The target is the bacterial hydrogenase maturation factor HypA.

Target sequence: MHEYSLMQRIVETILKNLEEGADFQGREVKEVILQIGALDIHSPESFRQAFEVLVQETALAHSVLKLNVIPGAIACPRCGYAGPCQEGVDVHDPLPCTECPQCGTIASITGGRGVDAVELVLED

Starting nanobody sequence: EVQLVESGGGVVQPGGSLRLSCAASGFAISESLTAWYRQAAGIERELIASIDSDAIKIYVDSVKGRFTISRDNSENTMYLQMNSLRAEDTGLYYCARLDPYTLKPAYWGQGTLVTVSS

Every structure and outcome here comes from comparing computed predictions, and none is measured.

Does D52L+I58F weaken or strengthen the nanobody's predicted grip? In its CDR2, D52 hydrogen-bonds to target N17, while I58 rests against target F24, L120 and L122. The predicted grip weakens greatly, and the start remains the best design so far. No reliable bound arrangement emerges, so we can only infer a cause: leucine cannot keep the hydrogen bond, and phenylalanine may crowd the hydrophobic patch.

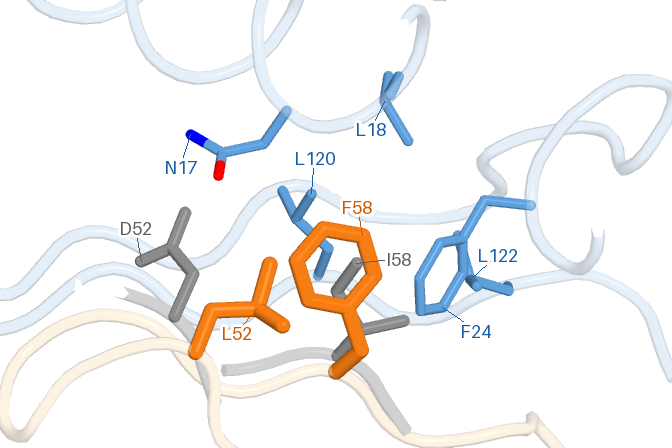
D52L+I58F is shown with target N17, F24, L120 and L122, with old side chains gray, new ones orange and target residues blue. Throughout, dashed lines are the polar contacts of just the one model drawn; the text goes by what most predictions agree on, which may be fewer bonds.

What consequence does S50T+D54G have for binding? Both positions lie in CDR2, where S50 grazes target F24 and D54 leans on target T13. Predicted binding becomes much weaker, and we keep the start. The nanobody cannot be placed with confidence. Threonine's extra methyl may fit poorly, or glycine may loosen the loop while giving up a contact.

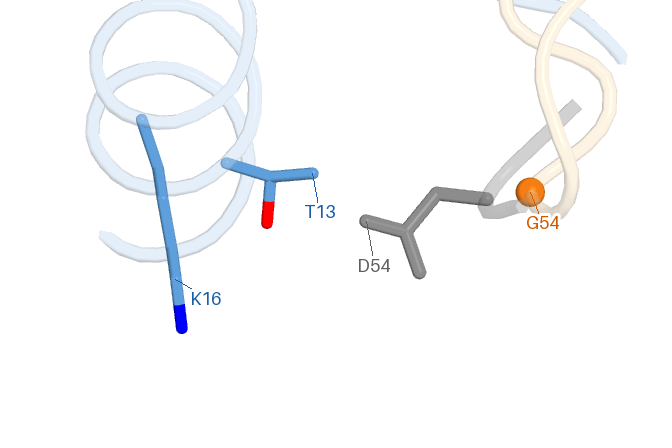
D54G is shown beside target T13 and K16.

Is the Y59N+L103Y design predicted to bind more tightly than the best design so far? Y59 in CDR2 lies against target E119 and pairs its backbone with target L120 and L122, while L103 in CDR3 touches target G21. No, it is predicted to bind far less tightly. Without a trustworthy complex, we can only suspect that asparagine suits strand pairing poorly or that tyrosine is too bulky at 103.

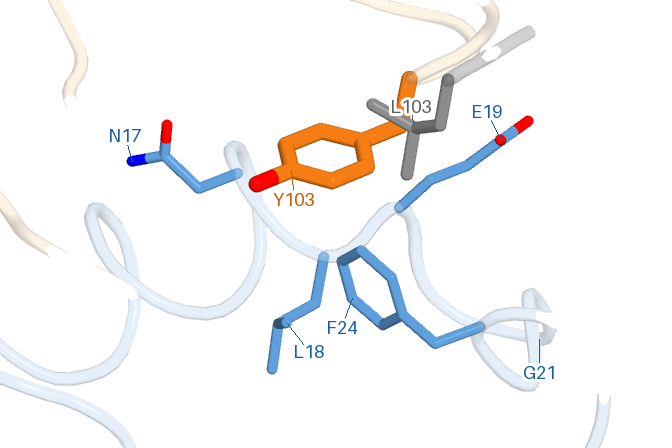
L103Y is shown near target N17, G21 and F24.

Does K57M+I58F leave binding unchanged? The backbone of CDR2 residue K57 hydrogen-bonds to target V118 and L120, and the residue also meets target E119; its neighbor I58 sits on the hydrophobic patch. No, predicted binding drops sharply, with no dependable structure to inspect. Methionine removes a positive charge near a glutamate, and phenylalanine again adds bulk at 58, so either could be responsible.

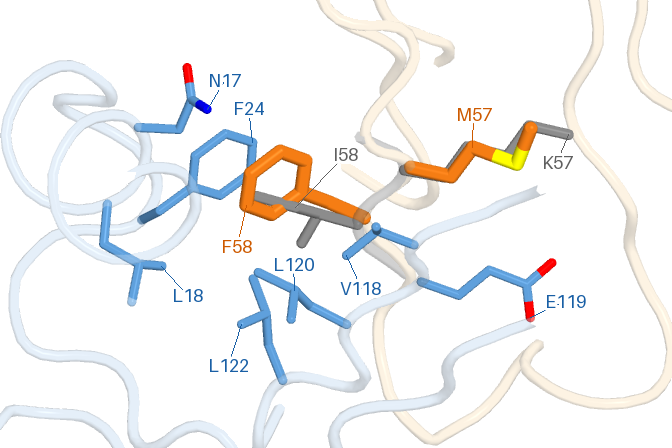
K57M+I58F is shown with target F24, V118, E119, L120 and L122.

In what direction, if any, would K57W+Y59M move binding? Both original residues run alongside the target's strand and contact its E119. Steeply downward, in the prediction, so the start stays. The binding geometry is uncertain. Although both replacements can still make backbone hydrogen bonds, their side chains may disturb the packing that holds the strands together.

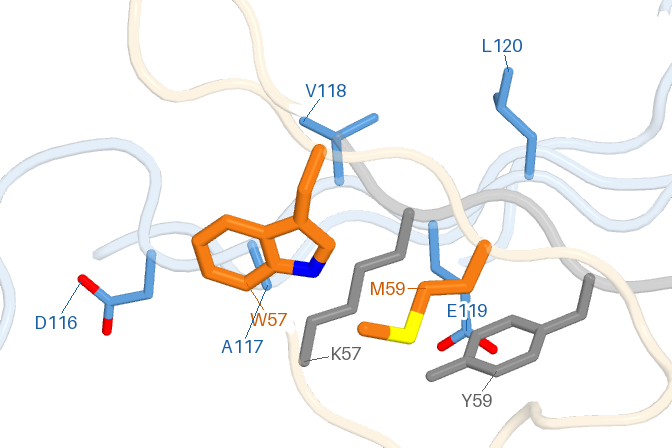
K57W+Y59M is shown along target D116 through L120.

Is the computed grip weakened or strengthened by I56N+I58V? In CDR2, I56 touches target T13 and V118, and I58 covers the patch around target F24. Neither: the predicted grip is essentially unchanged, and the mutations are not kept. N56 still meets target V118 and adds a hydrogen bond to its backbone, while V58 retains isoleucine's partners. A slightly smaller branched side chain seems acceptable at 58.

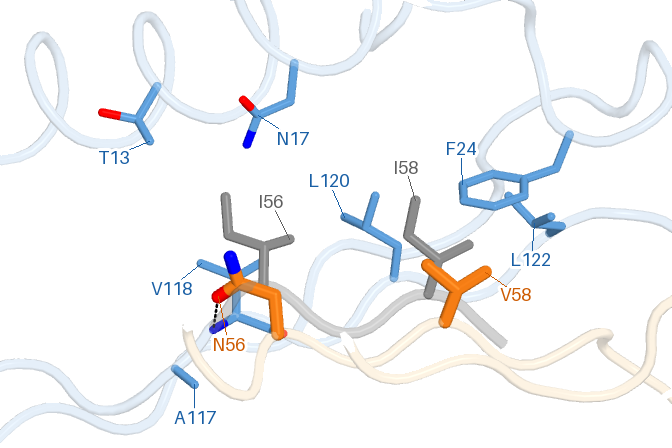
I56N+I58V is shown with target T13, F24, V118, L120 and L122.

What does K57R+Y59W do to binding? The nanobody's lysine and tyrosine both rest against target E119 while their backbones pair with the target's strand. Binding is predicted to become much weaker, and no convincing complex forms. Keeping a positive charge and an aromatic ring is evidently insufficient, perhaps because one or both larger side chains cannot be accommodated.

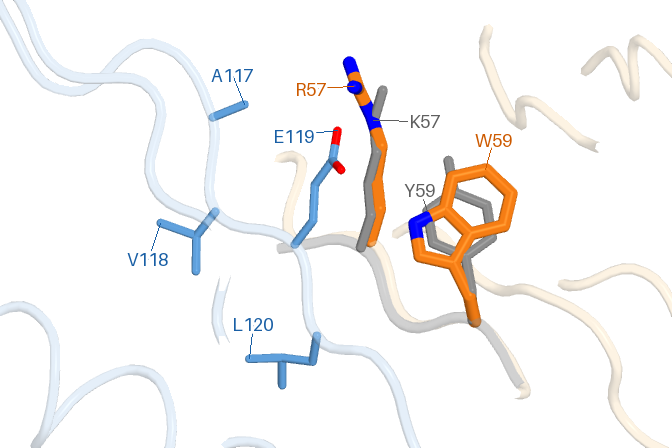
K57R+Y59W is shown beside target A117 through L120.

Is A55L+I58W expected to bind more tightly than the best design so far? A55 in CDR2 only brushes target V118, whereas I58 nestles against target F24, L120 and L122. No, the prediction is far looser binding, without a credible placement. Tryptophan plausibly overfills the space that isoleucine occupies, though leucine at 55 may contribute.

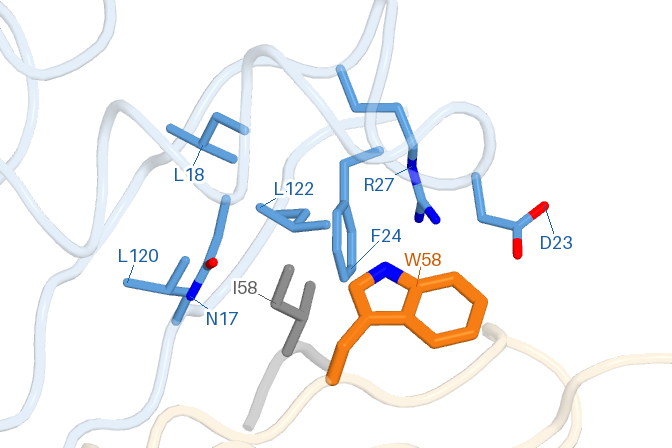
I58W is shown among target L18, F24, R27, L120 and L122.

Is binding unchanged by A55M+Y59A? The nanobody's A55 lies at the fringe of target V118, and its Y59 contacts target E119. No, predicted binding goes down. M55 merely skims target D116, A117 and V118. A59 keeps the backbone hydrogen bonds but loses the E119 contact, a likely cost that a new contact between framework K64 and target E31 does not appear to repay.

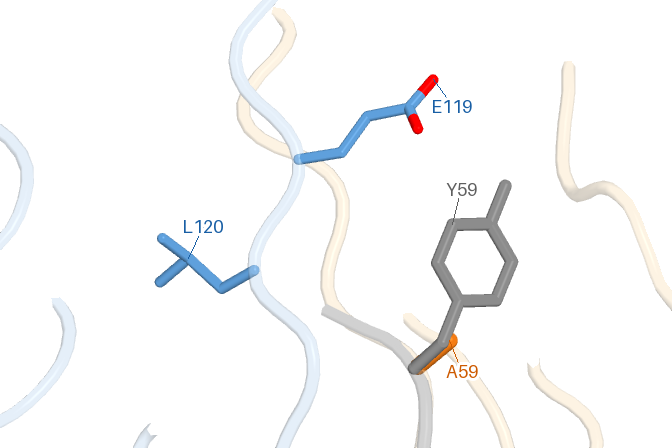
Y59A is shown with target E119 and L120.

Which way, if any, does Y59V+Y101H move binding? Y59 lies along the target's strand at E119, while Y101 in CDR3 has no lasting target contact. Predicted binding stays put, so we continue from the start. V59 preserves the backbone pairing and touches target E119 and V121, H101 just reaches target E20, and nanobody K64 meets target E31. Valine favors strands, which may explain why a ring is dispensable here.

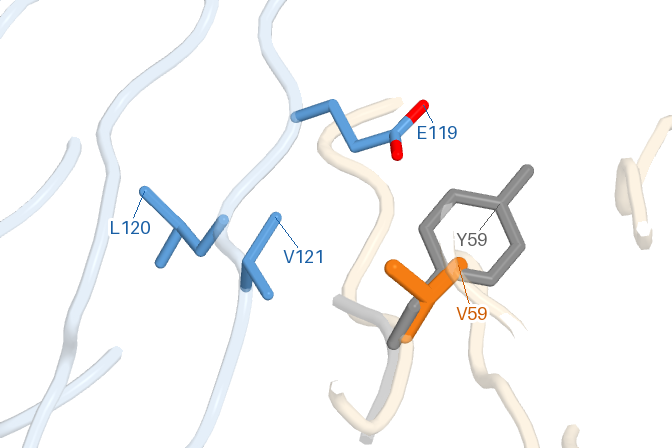
Y59V is shown with target E119, L120 and V121.

Does A55W+I58M tighten or loosen the computed grip? Beforehand, A55 scarcely reaches target V118, and I58 presses on target F24, L120 and L122. It loosens the predicted grip. W55 and M58 keep those same partners, so the contacts do not explain the loss. One possibility is that flexible methionine supports the strand less well than a branched residue.

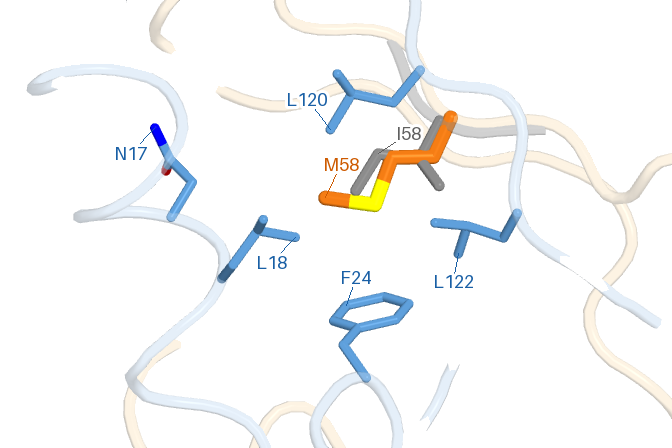
I58M is shown against target F24, L120 and L122.

What follows for binding from S50W+K57A? S50 makes glancing contact with target F24, and K57 pairs with the target's strand beside E119. Computed binding becomes far weaker, leaving the nanobody's position unresolved. Tryptophan may need much more room than serine leaves, while alanine gives up lysine's reach and charge.

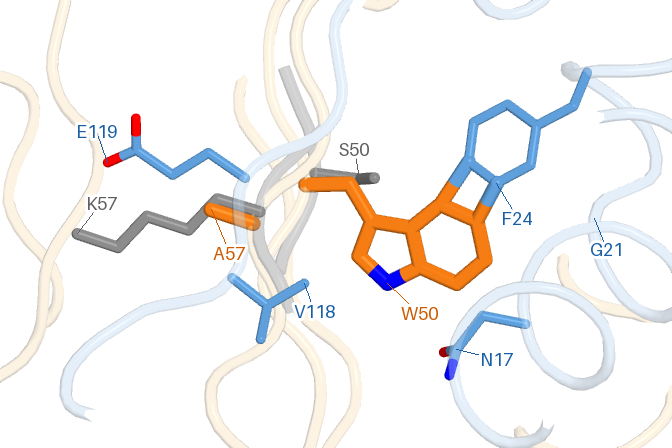
S50W+K57A is shown with target G21, F24, V118 and E119.

Is S50W+Y59L predicted to hold the target more tightly than the best design so far? The small S50 sits at the edge of target F24, and Y59 rests on target E119. No, the expected hold is much weaker, again without a reliable complex. Tryptophan at 50 is shared with the previous design, which makes crowding a reasonable suspicion, but it is never tested alone.

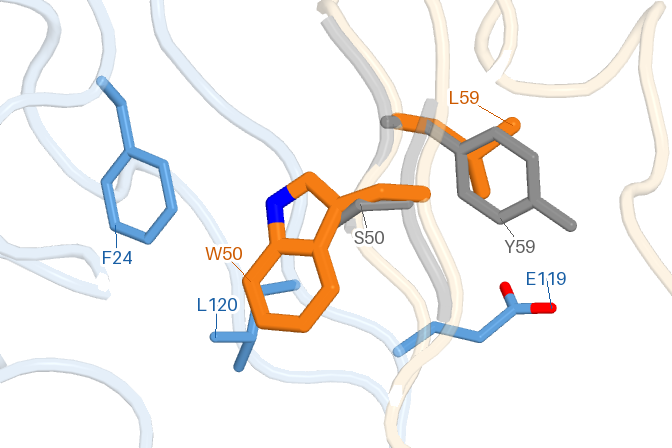
S50W+Y59L is shown with target F24, E119 and L120.

Does D52K+Y59F leave binding as it is? D52 hydrogen-bonds to target N17, and Y59 contacts target E119. Yes, predicted binding is about the same, and the start is retained. K52 trades the hydrogen bond for a salt bridge with target E20, and F59 keeps tyrosine's contacts. Nanobody A55 gains a backbone hydrogen bond with target V118, but K57 loses its packing against target E119 and D61 its hydrogen bond to target D124. These gains and losses may cancel.

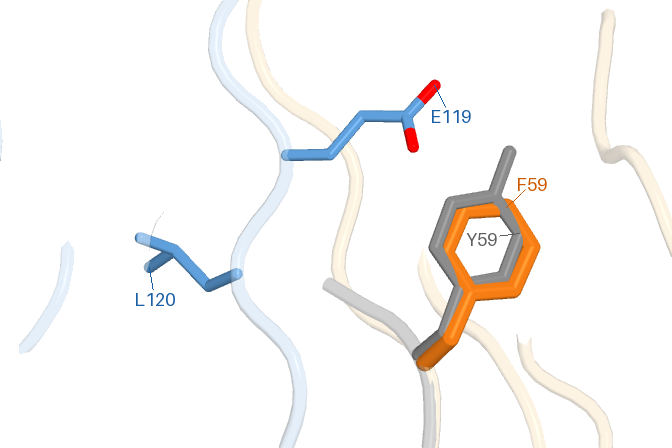
Y59F is shown beside target E119 and L120.

Where, if anywhere, would I58H+Y59F move binding? I58 faces target F24, L120 and L122, while Y59 faces target E119. Far downward, according to the prediction, with no settled binding arrangement. Since phenylalanine at 59 is tolerated in the previous design, histidine is the likelier cause, placing a polar ring against hydrophobic side chains.

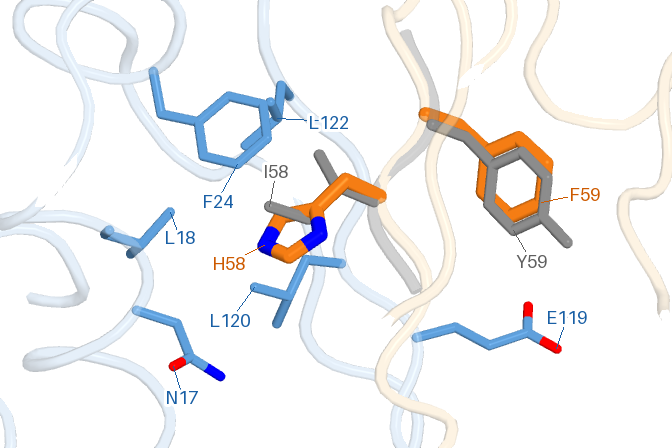
I58H+Y59F is shown with target F24, E119, L120 and L122.

Would L33T+L103A weaken or strengthen the expected grip? L33 in CDR1 makes no consistent target contact, and L103 in CDR3 touches only target G21. It greatly strengthens the predicted grip, and both mutations enter the best design so far. T33 hydrogen-bonds to target E20. A103 lies against target E20, G21 and A22, forming a backbone hydrogen bond with A22. Nanobody Y37 and S50 also settle onto target D23 and F24, respectively. Shorter side chains may let the target's helix approach more closely, although neither mutation can take the credit alone.

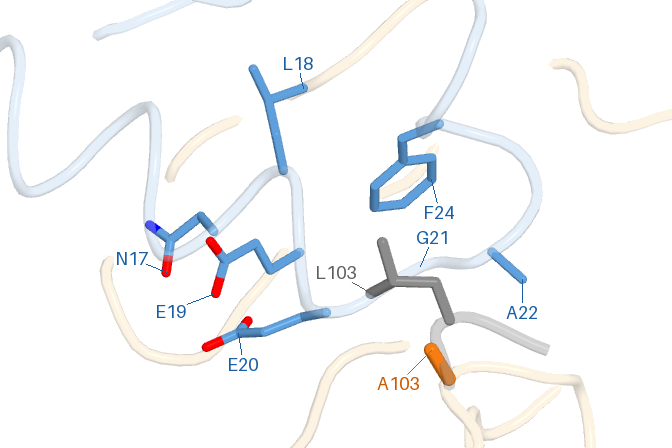
L103A is shown with target E20, G21, A22 and F24.

What consequence does adding D52S+A103G have for binding? D52 hydrogen-bonds to target N17 but now sits near the similarly charged target E20, and A103 contacts target E20 through A22. Predicted binding becomes stronger, and both mutations are kept. S52 preserves the bond to N17, while G103 gives up alanine's packing but retains the backbone bond with A22. Relief of charge repulsion in this closer fit is a plausible reason, though glycine's flexibility may also help.

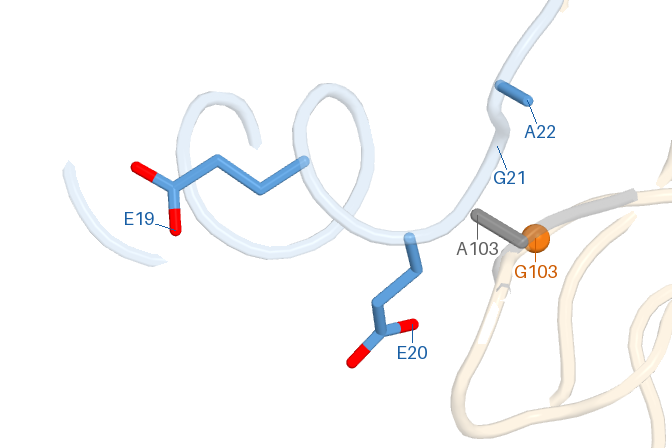
A103G is shown beside target E19 through A22.

The best design overall carries L33T+D52S+L103G, has a confidently modeled interface, and is predicted to bind far better than the start.

Final nanobody sequence: EVQLVESGGGVVQPGGSLRLSCAASGFAISESTTAWYRQAAGIERELIASISSDAIKIYVDSVKGRFTISRDNSENTMYLQMNSLRAEDTGLYYCARLDPYTGKPAYWGQGTLVTVSS

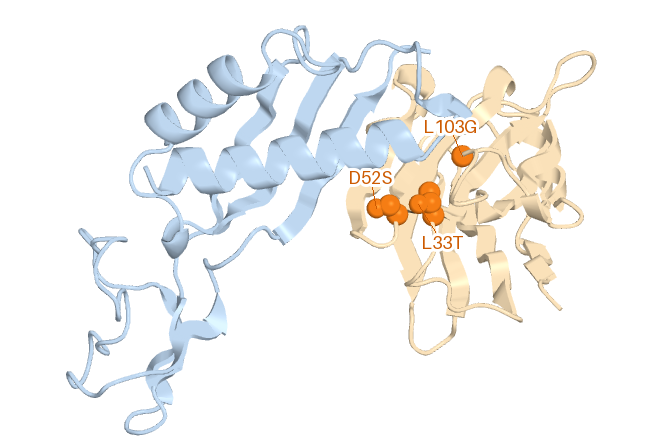
The whole final complex is shown with the target pale blue, the nanobody pale orange and side chains that differ from the start as orange spheres.

What, then, does HypA want from a binder? The predictions favor backbone pairing between nanobody positions 57, 59 and 61 and target V118, L120 and L122, supported by salt bridges from framework D61 to target K30 and from K64 to target E119. Position 58 suits a compact, branched hydrophobic residue, isoleucine or valine, against target F24, L120 and L122. Position 59 accepts tyrosine, phenylalanine or valine, each reaching target E119, and lysine remains the safest choice at 57.

Facing the target's helix, the predictions favor small residues: threonine at 33 to hydrogen-bond with target E20, uncharged serine at 52 for target N17, and alanine or glycine at 103 for backbone pairing with target A22. They disfavor designs with rings at 58, larger residues at 50, glycine at 54 or tyrosine at 103, though each of these warnings rests on mutations made in pairs.